Mutating a minibinder against a folate pathway enzyme

An aspartate on a strand of 2-amino-4-hydroxy-6-hydroxymethyldihydropteridine diphosphokinase from Acidaminococcaceae marked the site, with other acidic residues and aromatic rings around it. The binder was a helical miniprotein of 66 residues. All structures and outcomes here were computed, and none was tested in the laboratory.

Target sequence: MSIAYVALGSNLGDKEGNLREALRRMEEQGIKVLAVSPFYQTEPYGVTDQPVFLNGAAKVEWQGDCEALLHTLLSIELDMGRERKRHWGERNIDLDLLLFDQEVVHSDDLVLPHPDMQNRAFVLDPLADIAGDVVHPVLHKTIGALKQELRARAQKTTNSESDGKQGFSCRND

Starting binder: MRRFSKEEFLRFYYRLKYAVRDGELLSEEEMEMLRYFARNADRYKGRDYRTFFRRLIEAYLAMIRR

Here is the predicted structure of the unmutated complex.
């Protein structure tokens, strides 16, 4: 029995329905869902007009290895993305394997822990709700600590911009 | 010369996936990687990543056309 963490995201159609359908299909495929985070709306901040994402995280129990779990998650993504328009319309679901026990994997088909998770609020925010005390096996910090560090980097950038006006004592003549 | 391993392909695939999700633009260096992997996708035949990669390229291009 292994414990894994999966990020979920959707930006098309019934977003919450898509996340819940993905969780239901996980159960049907032998992925036991132990906990589900609250879902977070994430607005794109870059140069884009794409729809807002709904993101969440799940703690799951799995009896197989990490490669088999990944294959199952990919199958669910593919099946939900190919379902016919007249029944469901096009579905957009993302399922990302974040952590599998404390395994560190570098293979042709899988990298664990997920290589960019520490830089993404849409991953860390929901994940910390269900796994805040879990230690990232490469970075050696808890998920809660990684979340706080990401917030601190964003706040420093904002504060630096707002602090620029106190330099008026150095006025030129 | 640029030479990219299969692991580097996976890391770029994840980078692209999250850049599209966050609406982030790729750097010039990352665009060179995109073009390289697009031309060489046949070499990276992990379970269905090639199909997903093609979809991600289309999503990224649609995103930046605005």
């Amino acid at each position: 029995m292994s414990i894994a963490y999966v990020a979920l995201g959707s930006n098309l159609g019934d977003k919450e329905g898509n996340l819940r359908e993905a969780l239901r299909r996980m159960e049907e495929q032998g992925i036991k869902v132990l906990a589900v985070s609250p879902f977070y709306q994430t607005e794109p901040y870059g140069v884009t007009d794409q729809p807002v994402f709904l993101n969440g995280a799940a703690k799951v129990e799995w009896q197989g290895d990490c490669e088999a779990l990944l294959h199952t998650l990919l199958s669910i993504e593919l099946d939900m993305g190919r379902e016919r328009k007249r029944h469901w319309g096009e579905r957009n679901i993302d399922l990302d394997l974040l952590l599998f026990d404390q395994e560190v994997v570098h293979s042709d088909d899988l990298v664990l822990p997920h290589p960019d998770m520490q830089n993404r609020a849409f991953v860390l925010d929901p994940l910390a709700d269900i796994a805040g005390d879990v230690v990232h096996p490469v970075l050696h910090k808890t998920i809660g600590a990684l979340k706080q560090e990401l917030r601190a980097r964003a706040q420093k950038t904002t504060n630096s911009e707002s602090d620029g006006k106190q330099g008026f004592s150095c006025r030129n003549d | 010369m640029r030479r990219f391993s299969k692991e580097e392909f996976l890391r770029f695939y994840y980078r692209l996936k999250y850049a599209v999700r966050d609406g982030e633009l790729l750097s010039e260096e990352e665009m060179e990687m995109l073009r390289y992997f697009a031309r060489n996708a046949d070499r990276y035949k992990g379970r269905d990543y090639r199909t997903f990669f093609r979809r991600l390229i289309e999503a990224y291009l649609a995103m930046i056309r605005r």

That aspartate, target D96, met K17, Y18 and R21 from the binder's first helix, while the binder's third helix leaned on target L74, E77 and L78. Each variant was built from and compared with the baseline, the best design so far, initially the starting binder.

The first variant, R11E with R15G and E24P, was predicted to weaken binding. Binder R11 had hydrogen-bonded to target H106, R15 had sat near the like-charged target R120, and E24 had formed a salt bridge with R120. No reliable complex emerged. Lost contacts, or a glycine loosening the helix, may have outweighed any relief of repulsion.

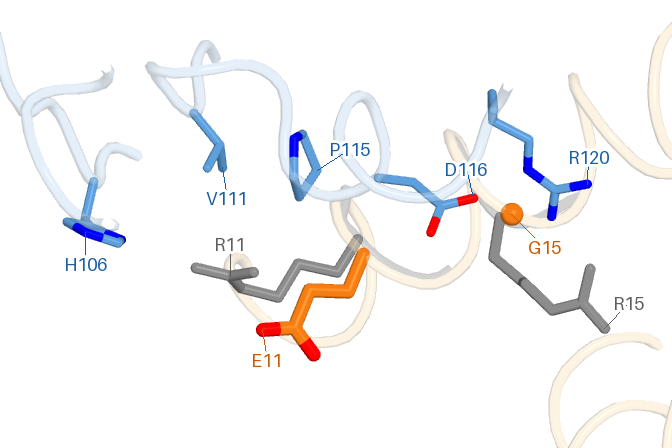
R11E and R15G overlaid on the baseline pose near target H106 and R120, with old side chains gray, new ones orange and target residues blue. Only one of the repeated predictions is pictured each time, with dashes for its possible hydrogen bonds; the description keeps to bonds found in a majority of the models.

G23I with E24W also scored below the baseline and could not be placed with confidence. In the loop after the first helix, binder G23 had bonded backbone to backbone with target V47. Bulky residues may have strained this turn, and tryptophan could not replace the salt bridge to target R120.

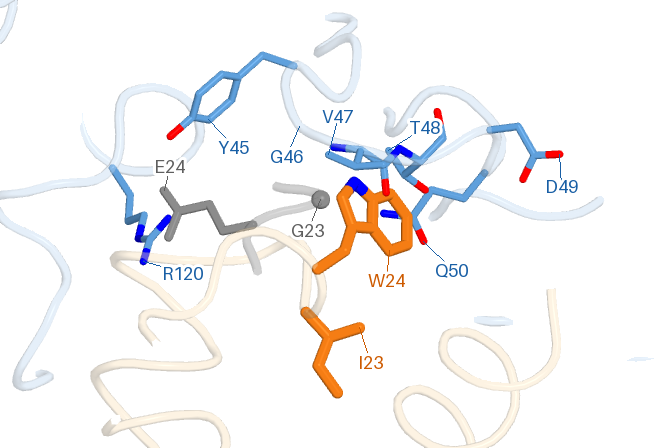
G23I and E24W overlaid on the baseline pose near target Y45, V47 and R120.

Combining E7V, K17Y and L25F was expected to reduce affinity. Binder E7 had hydrogen-bonded to target H106, K17 had paired with target E77 and D96, and L25 had rested against target V47. With the new pose uncertain, the lost polar interactions were only a plausible cause.

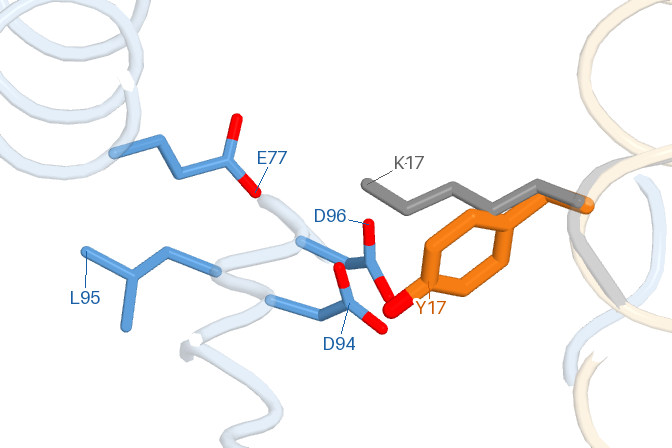
K17Y overlaid on the baseline pose near target E77, D94 and D96.

L10R, G23Q and Y49H together were inferior by the score, again without a dependable pose. Binder L10 had lain against target D109, L110 and V111, a partly hydrophobic patch that may suit arginine poorly. The loop glycine also changed, as did binder Y49, which had bonded to the backbone of target D109.

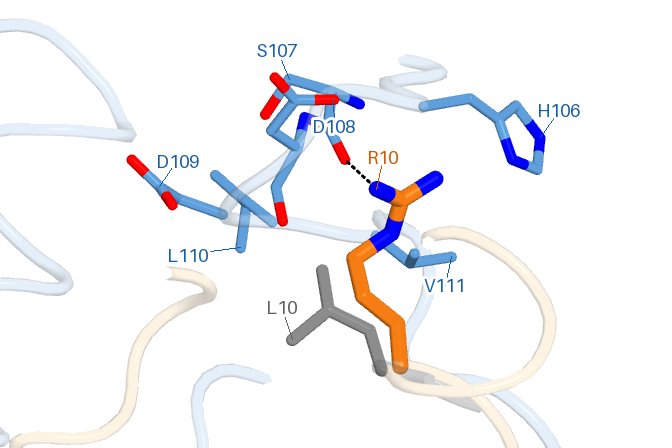
L10R beside target D109, L110 and V111.

K17H alone was predicted to impair binding and left the binder's position unresolved. Histidine is shorter than lysine and mostly uncharged, so it probably could not maintain the salt bridges to target E77 and D96.

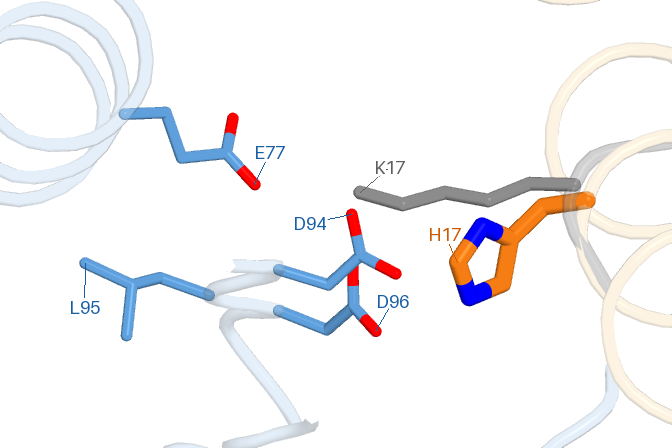
K17H overlaid on the baseline pose near target E77 and D96.

Y14K with K17L and E24A scored below the baseline. This removed the binder ring that had lain against target H114 and P115, along with the salt bridges from binder K17 and E24. No credible pose remained to show which loss mattered.

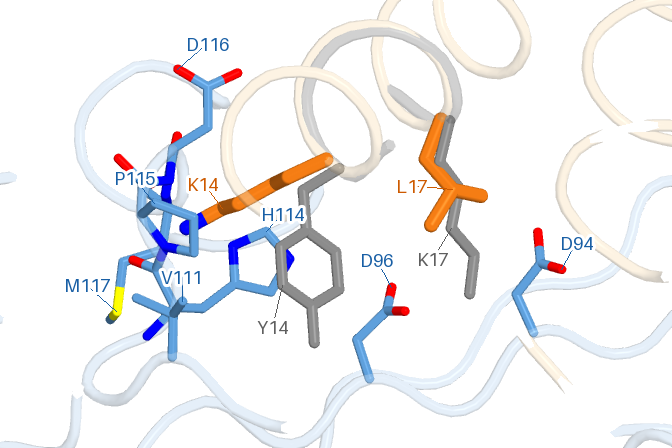
Y14K and K17L overlaid on the baseline pose near target D96, H114 and P115.

L10I, Y49R and E58D together were predicted to strengthen binding, and all were carried forward. Binder I10 touched the same target residues as leucine, R49 kept the bond to the backbone of target D109, and position 58 made no lasting contact before or after. Binder R21 gained a hydrogen bond to target N55 and stopped packing against D94. A positive charge at binder position 49 may have suited the acidic target loop, but no mutation could be credited individually.

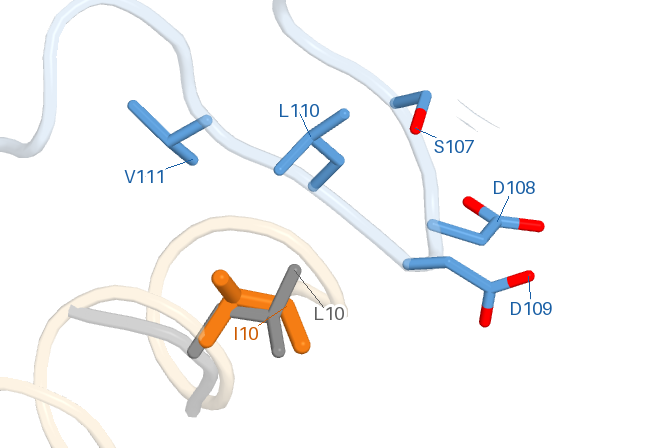
L10I beside target D109, L110 and V111.

On this new baseline, I10Y was expected to reduce affinity, and the modelled complex became unreliable. Since leucine and isoleucine had both fitted against target L110 and V111, tyrosine was perhaps too large or too polar.

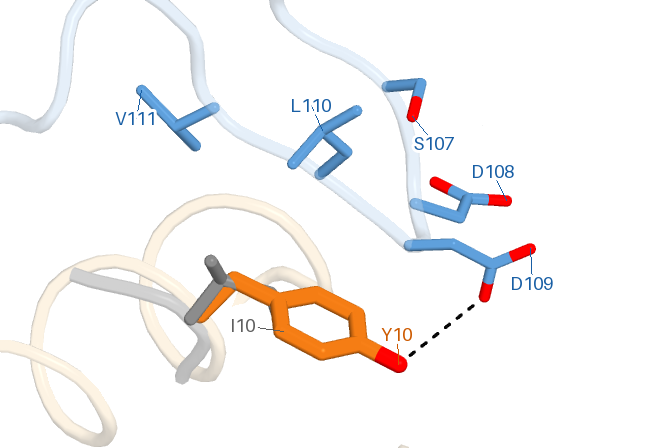
I10Y beside target D109, L110 and V111.

E7D with K17L scored far below the baseline, with no trustworthy pose. Aspartate shortened the binder's reach toward target H106, while leucine offered no charge to target E77 and D96. Every replacement of binder K17 had removed its positive charge, and all those variants had fared worse.

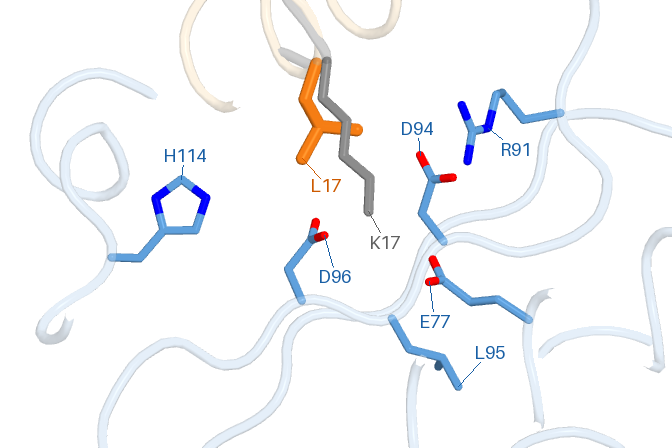
K17L overlaid on the baseline pose near target E77, D94 and D96.

Y14I, R49E and L56A were together predicted to impair binding severely. The binder lost its ring against target H114 and P115, and acquired a negative charge where it had bonded to target D109. Binder L56 had only grazed target R91, making it a less likely culprit, though the pose was too uncertain to tell.

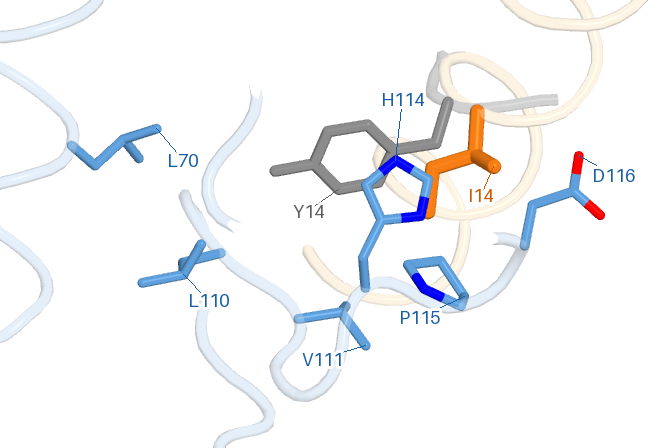
Y14I overlaid on the baseline pose near target H114 and P115.

F52L was expected to enhance affinity greatly and entered the baseline. In the third helix, the phenylalanine had been touching target E77 and L78, and leucine reached L74 as well. Binder K17 gained a hydrogen bond to the backbone of target L95, and binder Y44 bonded to target D108 and D109. Meanwhile, the bonds from binder Y18 to target H114 and from binder G23 to target V47 disappeared, as did binder I10's contact with target V111. The smaller, more flexible side chain may have let the helices seat better.

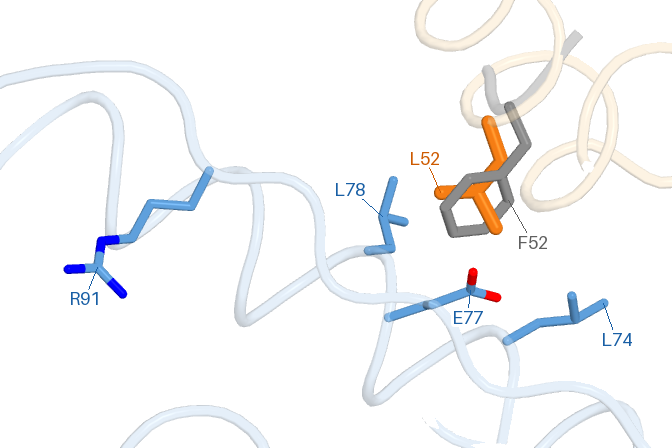
F52L beside target L74, E77 and L78.

E7D, Y14E and R21M were far inferior by the score and yielded no convincing complex. Binder R21 had formed salt bridges with target D94 and D96, hydrogen-bonded to N55 and the L8 backbone, and lain against F53 and F122. Methionine could imitate only the nonpolar part, and the accompanying mutations altered the residues facing target H106 and P115.

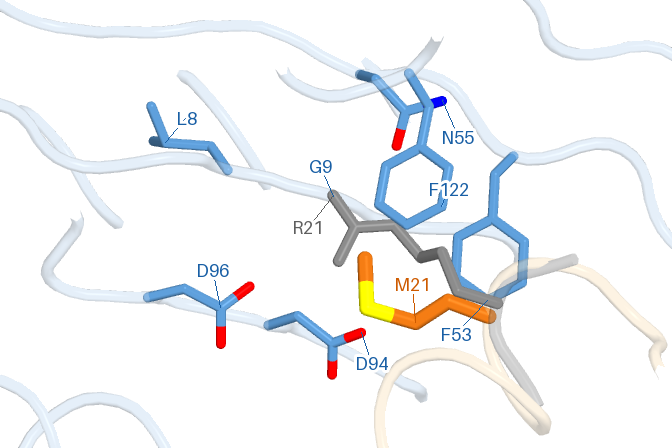
R21M overlaid on the baseline pose near target N55, D94 and D96.

R21T with D22F was predicted to weaken binding sharply, and the binder shifted. Binder T21 retained only the contact with target F53. Binder F22 gave up the aspartate's salt bridge to target R120 but packed against T42, Y45 and F122 and made backbone bonds to Y45 and G46. These gains apparently could not offset the lost polar network.

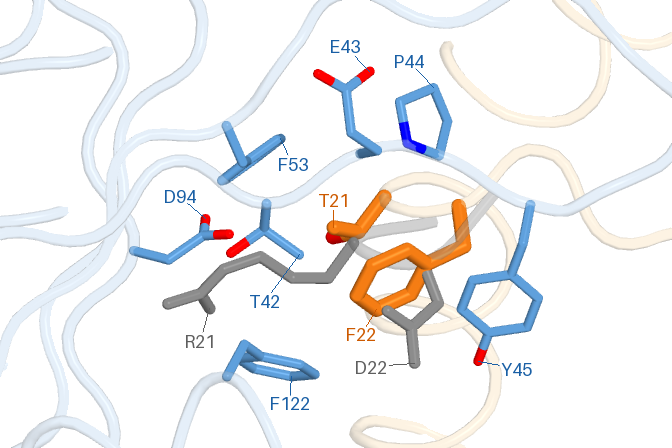
R21T and D22F among target Y45, F53, D94 and F122.

R21Q with R66E scored below the baseline. Binder Q21 preserved contacts with target F53, F122 and N55, but not the salt bridges or the bond to L8. Binder position 66 only brushed target D49 either way, and binder Y44 lost its hydrogen bonds. The missing charge at position 21 was a likely cause, though not an isolated one.

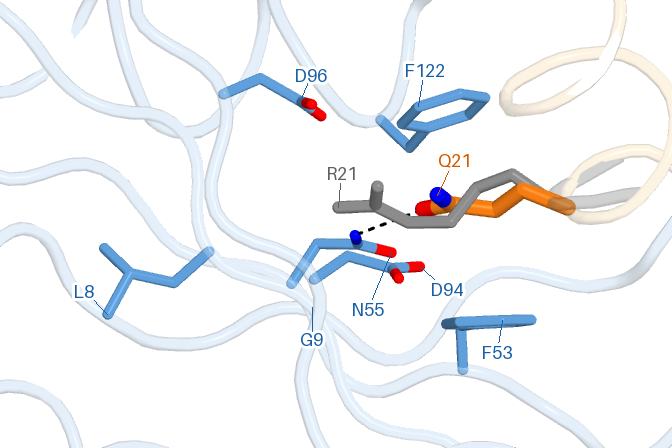
R21Q among target F53, N55, D94, D96 and F122.

Y18Q, M63L and R66D were expected to reduce affinity substantially. Binder Y18 had hydrogen-bonded to target D96 and nestled among H114, D116, R120, F122 and V123, whereas glutamine reached only R120 and F122. The salt bridges from binder D22 and E24 to target R120 also vanished. Binder L63 settled against target Q50 and binder D66 made no lasting contact, so losing the ring seemed the main cost.

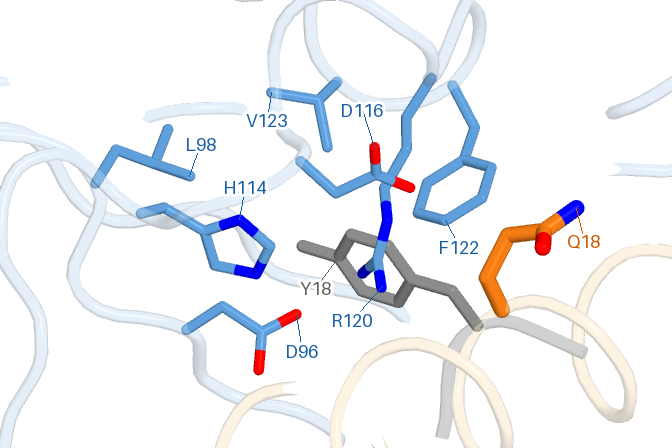
Y18Q among target D96, H114, R120 and F122.

K6E with D22A was predicted to improve binding and was kept. Binder E6 still touched target D108 but lost the lysine's salt bridge. Binder A22 gave up contacts with target R120 and F122 and made a backbone bond to Y45. Binder E7 gained contact with target V111, while binder Y44 lost its hydrogen bonds. Alanine may have steadied the helix end, but the contacts did not readily explain the gain.

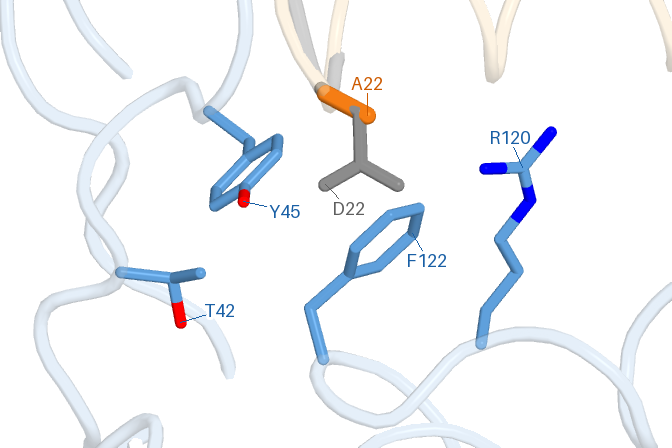
D22A near target Y45, R120 and F122.

The best design carried K6E, L10I, D22A, Y49R, F52L and E58D. It scored far above the starting binder and had a confidently modelled interface.

Final binder: MRRFSEEEFIRFYYRLKYAVRAGELLSEEEMEMLRYFARNADRYKGRDRRTLFRRLIDAYLAMIRR

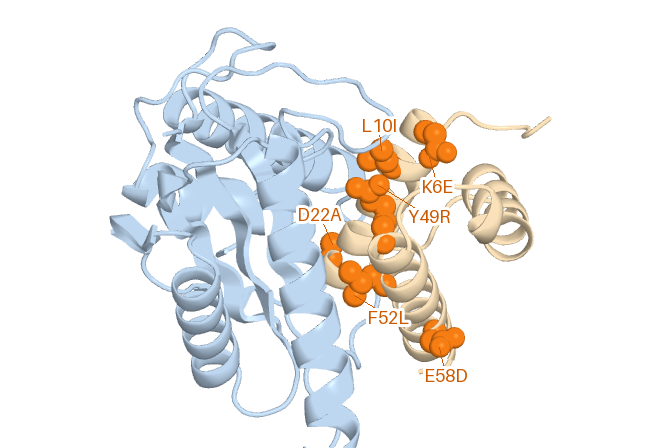
The final complex, with the target pale blue, the binder pale orange and side chains that differ from the start as orange spheres.

For this target, the predictions favored binder K17 and R21 as long, positive partners for target E77, D94 and D96, with binder Y18 filling the neighboring pocket and Y14 covering target H114 and P115. They also favored a medium aliphatic residue at binder position 10 and leucine over phenylalanine at 52. Retaining binder G23 and E24 looked prudent, while the salt bridges at binder positions 6 and 22 appeared dispensable. The changes to avoid were removing the positive charge at 17 or 21, replacing either tyrosine, and adding bulk at 10, although only positions 10, 17 and 52 were tested singly.